The target is an MRH domain of the human cation-independent mannose-6-phosphate receptor.

Target sequence: DDCQVTNPSTGHLFDLSSLSGRAGFTAAYSEKGLVYMSICGENENCPPGVGACFGQTRISVGKANKRLRYVDQVLQLVYKDGSPCPSKSGLSYKSVISFVCRPEARPTNRPMLISLDKQTCTLFFSWHTPLACEQ

Starting minibinder: SEEDKKLRDFLKRLLKTMNNMSFVDLLRVVIKMLKDEKAEKELKRLADEAEKVFKTDDKKKQRKIYQGVEKTARKAGMNIFADFVVAVEKKNLN

Predicted complex (target, then binder):
């Protein structure tokens, strides 16, 4: 739980700690709405312990952690136990951040919101980065 | 239920600092996770209208915004959120 994970098949160590930091990044969730997000840690613009939050409301979309996972050739970070979801009682917001190999990532290197699962109140982000590559 | 209590408690905390414009911000966040397409469309319309109406002093129109949101939320089965909307209306317009 240190923002690192090893591919058990190849022995390659993935380390995303260089993306960490309280300043973090932003992702658009609508034309005017933003999500603040830090990788493997809390974000300074969000409530204490929160890894990602809606910008205008500061509503948590998941608690921070460093549990990087490598599943089905995808690096993932899952922030769970966010604020209760107002659209459906019994759910809390959560965020799934997937890191995808891009050897020569573009200068706009940042997470992008790619989908929502309204049944689970989950935000899915994708981040293209050379850090997700094994070479 | 315990889940309902968590949502009510969370919304009670939001109520303490909720004004007309922060209500619109919250509404847009809620809209993104709605499955009910009719409710989504109506709440989007109300949010867009609210951005204009809440910049005025017309309390009658402001009240209609809150009433429309509450009614639409109840029809979509979001009764806890609808109760919260009533509380916000009372706080901001009384």
């Amino acid at each position: 739980d240190d923002c690192q994970v090893t591919n058990p098949s190849t022995g390659h160590l993935f380390d995303l700690s260089s993306l960490s930091g309280r300043a973090g990044f932003t992702a658009a969730y609508s034309e005017k709405g933003l999500v603040y997000m830090s990788i493997c840690g809390e974000n300074e613009n969000c409530p204490p312990g929160v890894g990602a939050c809606f910008g205008q409301t500061r509503i948590s979309v998941g608690k921070a952690n460093k549990r990087l996972r490598y599943v089905d050739q995808v690096l993932q970070l899952v922030y769970k136990d966010g604020s209760p979801c107002p659209s459906k009682s019994g759910l809390s917001y959560k965020s799934v951040i997937s890191f995808v190999c891009r050897p020569e990532a573009r200068p706009t290197n940042r997470p992008m919101l790619i989908s929502l699962d309204k049944q689970t109140c989950t935000l899915f982000f994708s981040w293209h980065t050379p850090l997700a590559c094994e070479q | 239920s315990e889940e309902d209590k968590k949502l009510r408690d969370f919304l009670k905390r939001l109520l303490k600092t909720m004004n007309n414009m922060s209500f619109v911000d919250l509404l847009r966040v809620v809209i993104k996770m709605l499955k009910d397409e009719k409710a989504e469309k109506e709440l989007k319309r109300l949010a867009d209208e609210a951005e204009k109406v809440f910049k005025t002093d017309d309390k009658k129109k402001q009240r209609k915004i809150y009433q429309g949101v509450e009614k639409t939320a109840r029809k979509a089965g979001m009764n806890i959120f609808a109760d919260f909307v009533v509380a916000v209306e009372k706080k901001n317009l009384n």

Nothing here comes from an experiment: all structures and effects on binding are computed predictions.

## Glu3 to Gly

Q: What happens when the binder's Glu3, in helix 1, becomes Gly?

A: The mutant ranks better than the start and becomes the incumbent. Glu3 rests against target Gly90, whereas glycine only grazes Ser89 and Gly90. The glutamate may cost more to fit beside this loop than its contact returns.

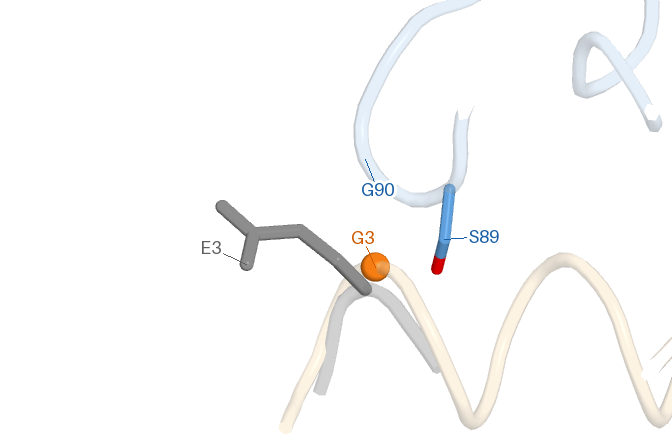
Glu3 to Gly beside target Ser89 and Gly90, with the old side chain in gray, the new residue in orange and target residues in blue. Each close-up shows one of several predicted models, with close polar atoms joined by dashes; some don't hold up in repeat predictions, and the text doesn't count them.

## Lys35 to Glu

Q: How does reversing a charge in a binder loop, Lys35 to Glu, play out?

A: Predicted binding is about the same, so Lys35 stays. Both residues touch target Lys118 and hydrogen-bond to Gln119. Glutamate adds a salt bridge to target Lys88, and binder Arg28 and Val29 pick up target Tyr29. However, binder Leu34 loses its backbone hydrogen bond to Lys118, which may offset the gains.

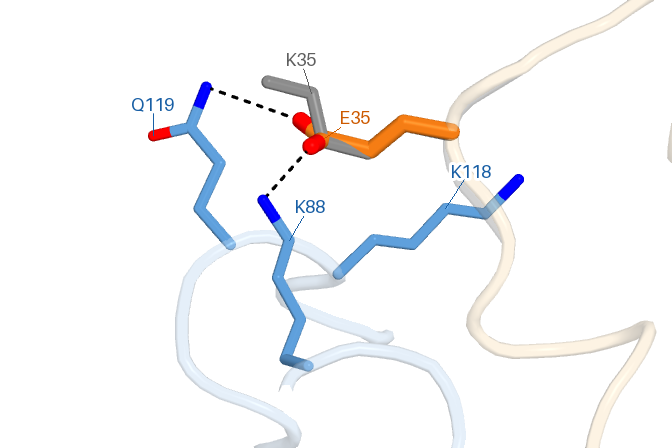
Lys35 to Glu with target Lys88, Lys118 and Gln119.

## Met33 to Ala

Q: What does swapping Met33 to Ala in the binder's helix 2 do?

A: The modelled interaction gets far weaker, and the swap is dropped. Methionine nestles among target Tyr93, Leu116, Lys118, Cys121 and Leu123. Alanine makes only a backbone hydrogen bond to Ser87, probably leaving that largely hydrophobic pocket empty.

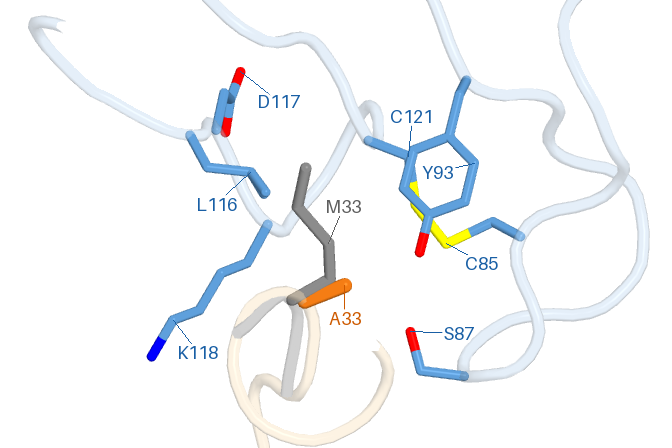
Met33 to Ala with target residues including Ser87, Tyr93, Leu116 and Cys121.

## Met33 to His

Q: How does the binder respond to Met33 to His?

A: It ranks far worse than the incumbent, so methionine remains. Histidine reaches target Tyr93 and Cys121 but not Leu116, Lys118 or Leu123. Its polar ring is probably a poor match for these greasy surroundings.

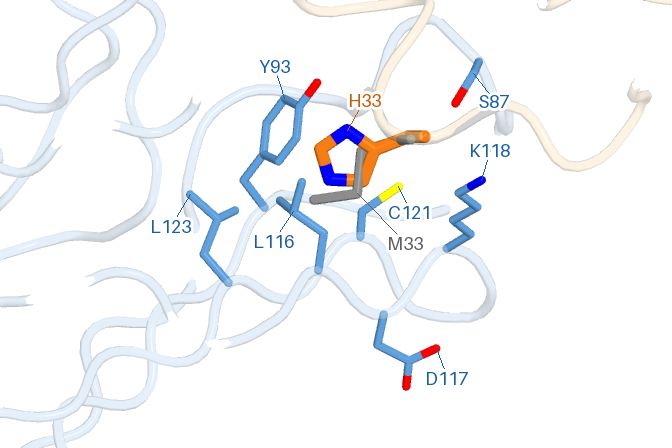
Met33 to His with target residues including Tyr93, Leu116, Cys121 and Leu123.

## Leu34 to Val

Q: What comes of Leu34 to Val, in the loop after the binder's helix 2?

A: Predicted binding is slightly stronger, and Val34 is carried forward. Either residue hydrogen-bonds to target Lys118 through the backbone, so the contacts do not explain the small gain.

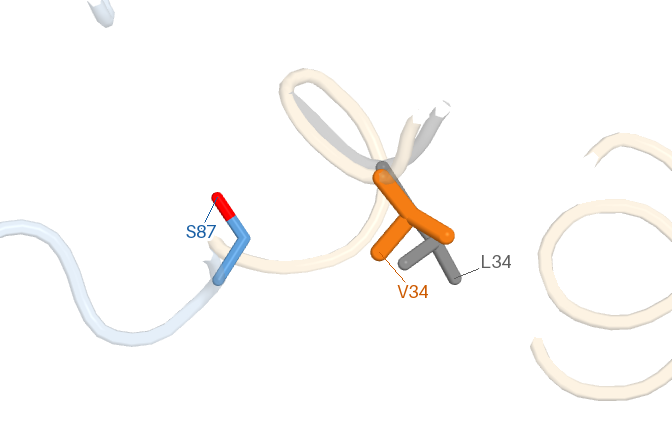
Leu34 to Val near target Ser87.

## Glu51 to Gln

Q: What if Glu51 to Gln removes a charge from the binder's helix 3?

A: The ranking hardly moves, and the incumbent stands. Glu51 forms a salt bridge with the target's Lys32, while glutamine has no lasting partner on the target. That ion pair appears to contribute little.

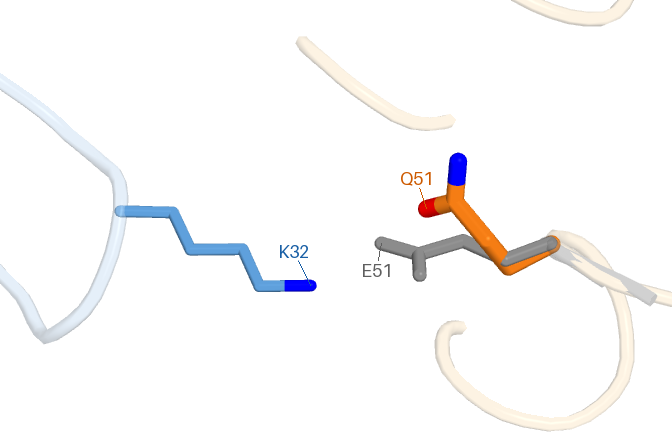
Glu51 to Gln with the target's Lys32.

## Asp25 to Leu

Q: How does Asp25 to Leu, in the binder's helix 2, fare?

A: Predicted binding is far weaker, so Asp25 is retained. Aspartate lies against target Gln56, but with leucine the binder cannot be placed reliably. A small polar residue may suit this polar neighbor, though the uncertain structure leaves the cause open.

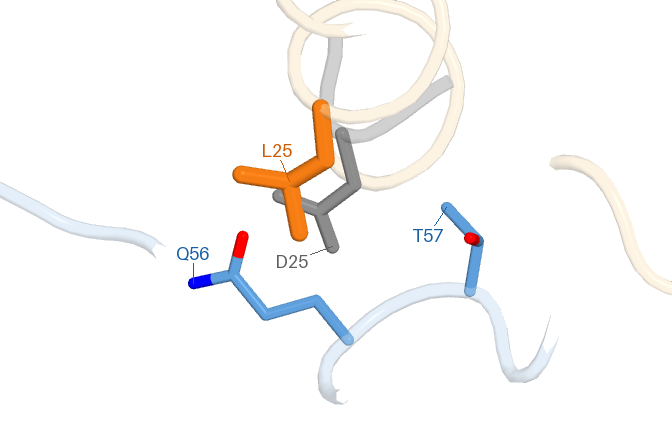
Asp25 to Leu near target Gln56 and Thr57.

## Lys35 to Tyr

Q: What is the effect of Lys35 to Tyr in the binder loop?

A: The modelled interaction is essentially unchanged, and lysine stays. Lys35 touches target Lys118 and hydrogen-bonds to Gln119, but also sits near the positive Lys88. Tyrosine simply leans on Gln119, perhaps trading lost contact for less repulsion.

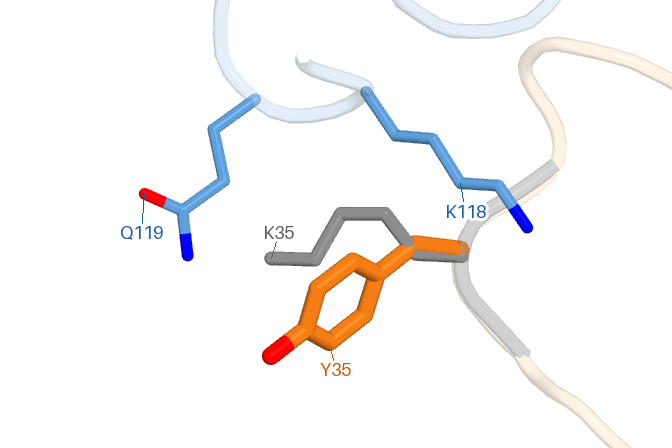
Lys35 to Tyr with target Lys118 and Gln119.

## Gly3 to Leu

Q: Where does Gly3 to Leu, in the binder's helix 1, rank?

A: It ranks far worse and is set aside. Glycine lightly brushes target Ser89 and Gly90, while the leucine mutant has no dependable docking position. Since glycine also outranks glutamate, room for a side chain may be scarce here.

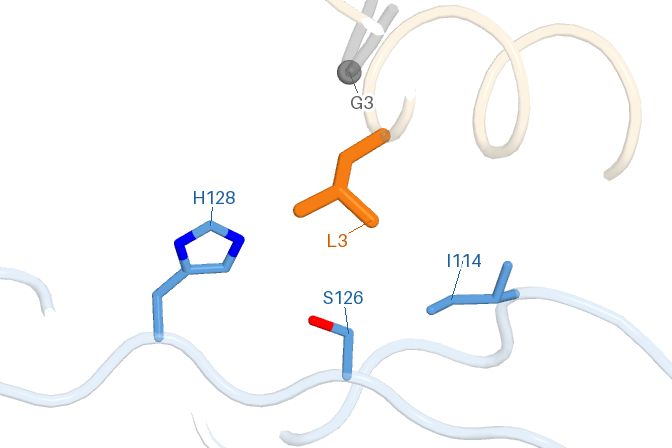
Gly3 to Leu, with the old binder laid onto the new pose, near target Ile114, Ser126 and His128.

## Val29 to Trp

Q: What follows from Val29 to Trp in the binder's helix 2?

A: The modelled interaction gets weaker, and Val29 is kept. Valine touches target Phe54. Tryptophan also reaches target Tyr29, Ile59, Val61 and Tyr93 and adds hydrogen bonds, yet binder Met33 loses touch with target Thr122. The bulky ring may disturb the fit of its neighbors despite its wider reach.

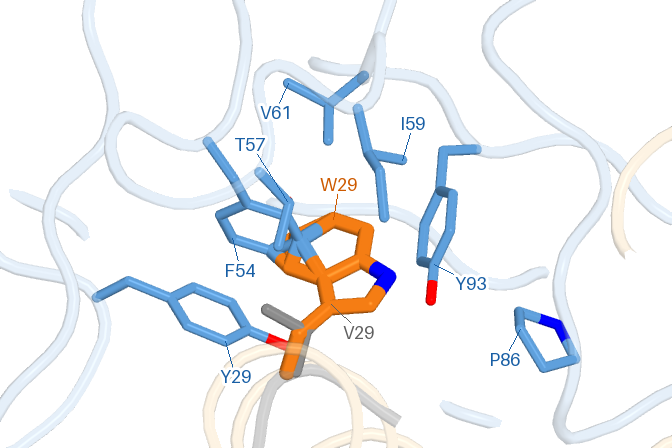
Val29 to Trp with target residues including Tyr29, Phe54, Ile59, Val61 and Tyr93.

## Lys41 to Arg

Q: What does Lys41 to Arg do in the binder's helix 3?

A: The mutant ranks about level with the incumbent and is not adopted. Neither side chain consistently meets the target. Binder Met33 loses its contact with target Leu116, with no evident cost.

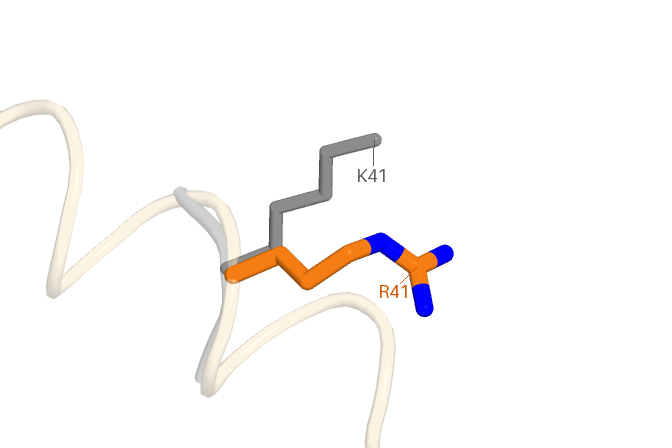
Lys41 to Arg, with no target residue close enough to draw.

## Val29 to Tyr

Q: How does the binder take Val29 to Tyr?

A: Predicted binding is far weaker, leaving valine in place against target Phe54. The mutant's placement is too uncertain to read contacts from. Both aromatic swaps trail valine, suggesting a preference for a compact residue, though size alone cannot explain why tyrosine does worse than tryptophan.

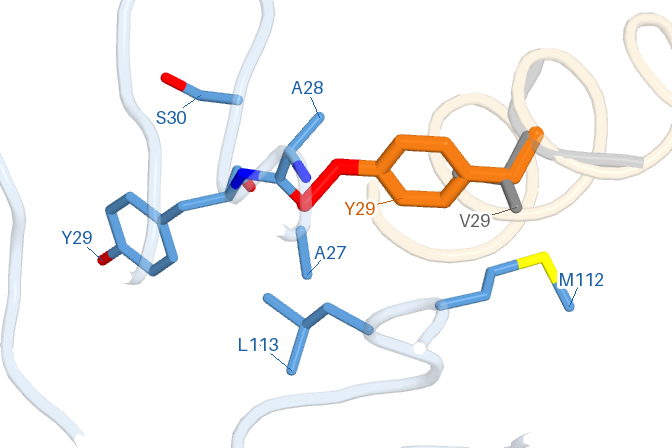
Val29 to Tyr, with the old binder laid onto the new pose, near target residues including Tyr29, Ser30 and Met112.

## Lys32 to Leu

Q: What happens with Lys32 to Leu in the binder's helix 2?

A: The modelled interaction gets stronger, making this mutant the incumbent. Leucine keeps lysine's contacts with target Tyr29 and Leu116 and adds Phe54. An uncharged, branched side chain plausibly suits this aromatic and aliphatic patch better than one ending in a charge.

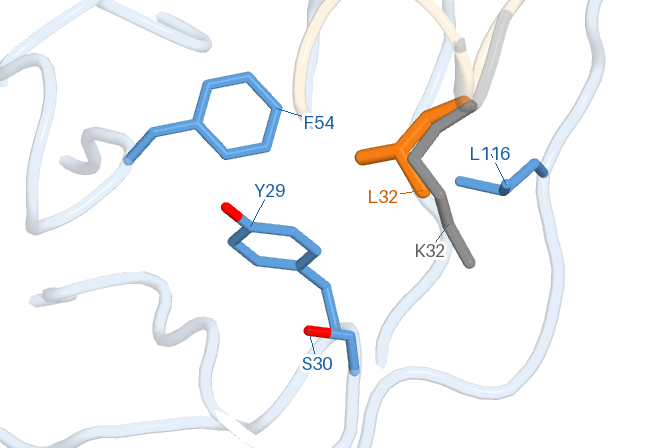
Lys32 to Leu with target Tyr29, Ser30, Phe54 and Leu116.

## Phe10 to Trp

Q: What does enlarging a ring in the binder's helix 1, Phe10 to Trp, bring?

A: Predicted binding holds about steady, and Phe10 stays. Both rings lie against target Ile59, Ser83 and Pro84. Tryptophan adds Pro86 and binder Val29 gains Ile59, but binder Asp4 loses its backbone hydrogen bond to target Ser89. These changes may cancel.

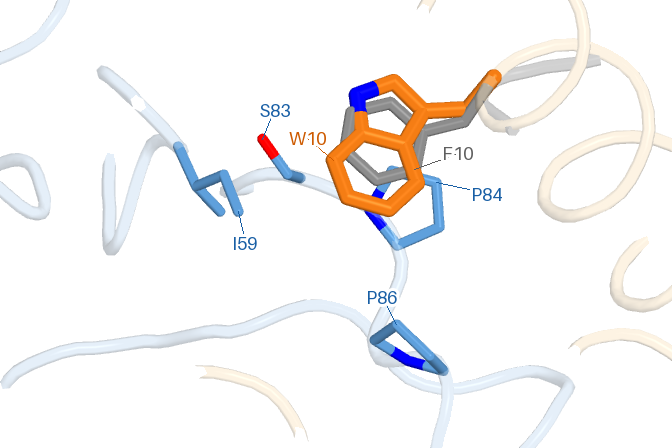
Phe10 to Trp with target Ile59, Ser83, Pro84 and Pro86.

## Asp4 to Glu

Q: How does Asp4 to Glu, in the binder's helix 1, compare?

A: It ranks about the same, so the incumbent keeps Asp4. Aspartate is hydrogen-bonded to target Ser89, which the longer glutamate only skims. That bonding therefore seems dispensable.

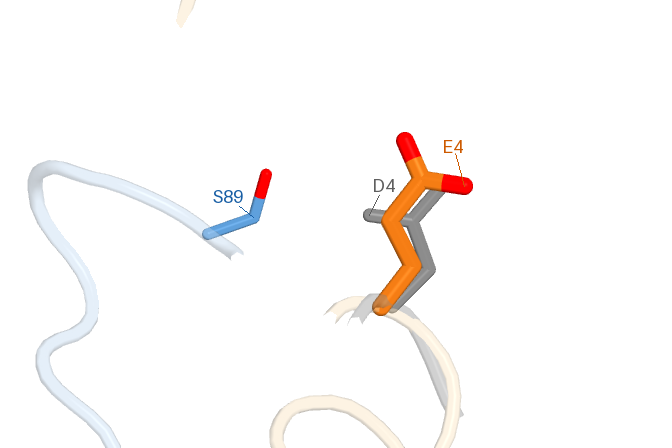
Asp4 to Glu beside target Ser89.

## Met33 to Phe

Q: What results from swapping the binder's Met33 to Phe?

A: The modelled interaction is about as strong as before, and Met33 remains. Phenylalanine preserves the backbone hydrogen bond to target Ser87 and contacts with Tyr93, Leu116, Cys121, Thr122 and Leu123, exchanging Cys85 and Lys118 for Asp117. Set beside alanine and histidine, this suggests that the pocket needs nonpolar bulk, whether chain or ring.

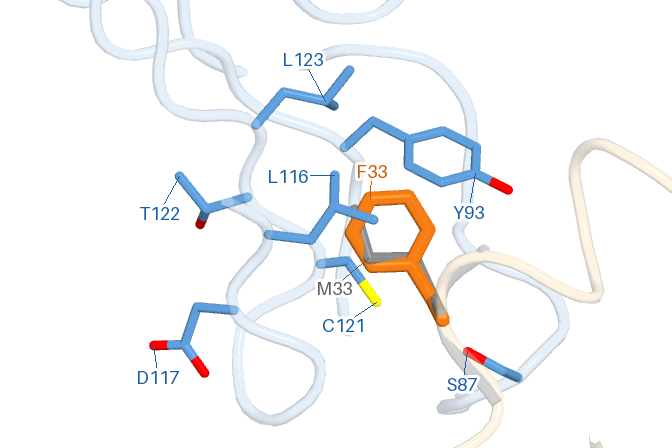
Met33 to Phe with target residues including Tyr93, Leu116, Asp117 and Leu123.

## Lys35 to Trp

Q: How does Lys35 to Trp in the binder loop turn out?

A: There is little change in predicted binding, and lysine is kept. Tryptophan retains contact with target Gln119, gives up Lys118 and removes the positive charge near Lys88. As with glutamate and tyrosine, side-chain identity seems to matter little here.

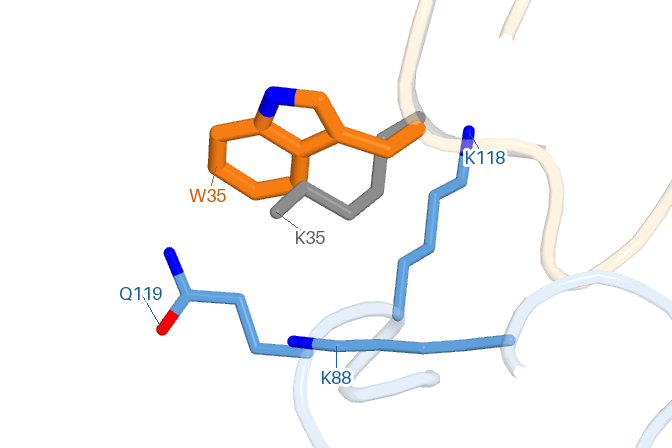
Lys35 to Trp with target Lys88, Lys118 and Gln119.

## The best design and what the target wants

The best design combines Glu3 to Gly, Leu34 to Val and Lys32 to Leu. It ranks far better than the start, and its interface is predicted with confidence.

Final sequence: SEGDKKLRDFLKRLLKTMNNMSFVDLLRVVILMVKDEKAEKELKRLADEAEKVFKTDDKKKQRKIYQGVEKTARKAGMNIFADFVVAVEKKNLN

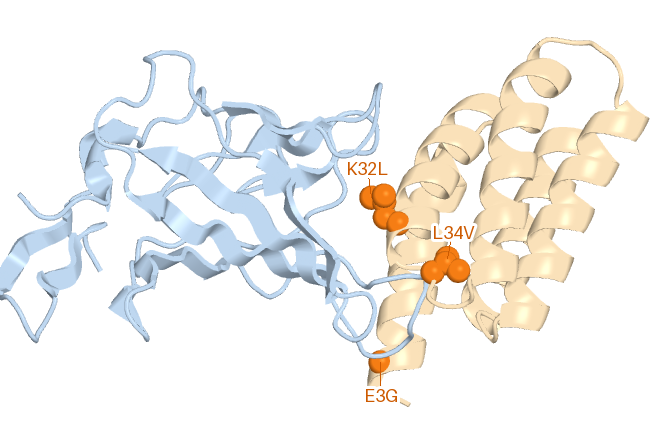
The whole final complex, with the target pale blue, the binder pale orange and side chains that differ from the start as orange spheres.

The predictions favor a hydrophobic face on the binder's helix 2. Position 33 needs a large nonpolar residue, Met or Phe, for the pocket around target Tyr93, Leu116 and Leu123. Beside it, binder Leu32 covers target Tyr29, Phe54 and Leu116, while a compact Val29 meets Phe54. Binder Leu7, Phe10 and Val30 line the target loop around Pro84 and Pro86, though of these only position 10 is varied, accepting Phe or Trp.

Elsewhere on the binder, the predictions prefer Gly at 3, Asp over Leu at 25 and, slightly, Val at 34. Positions 4, 35, 41 and 51 tolerate the swaps tried, and mutants that gain or lose a salt bridge there rank about the same. The choices to avoid are a small or polar residue at 33, a large aromatic at 29, and leucine at 3 or 25.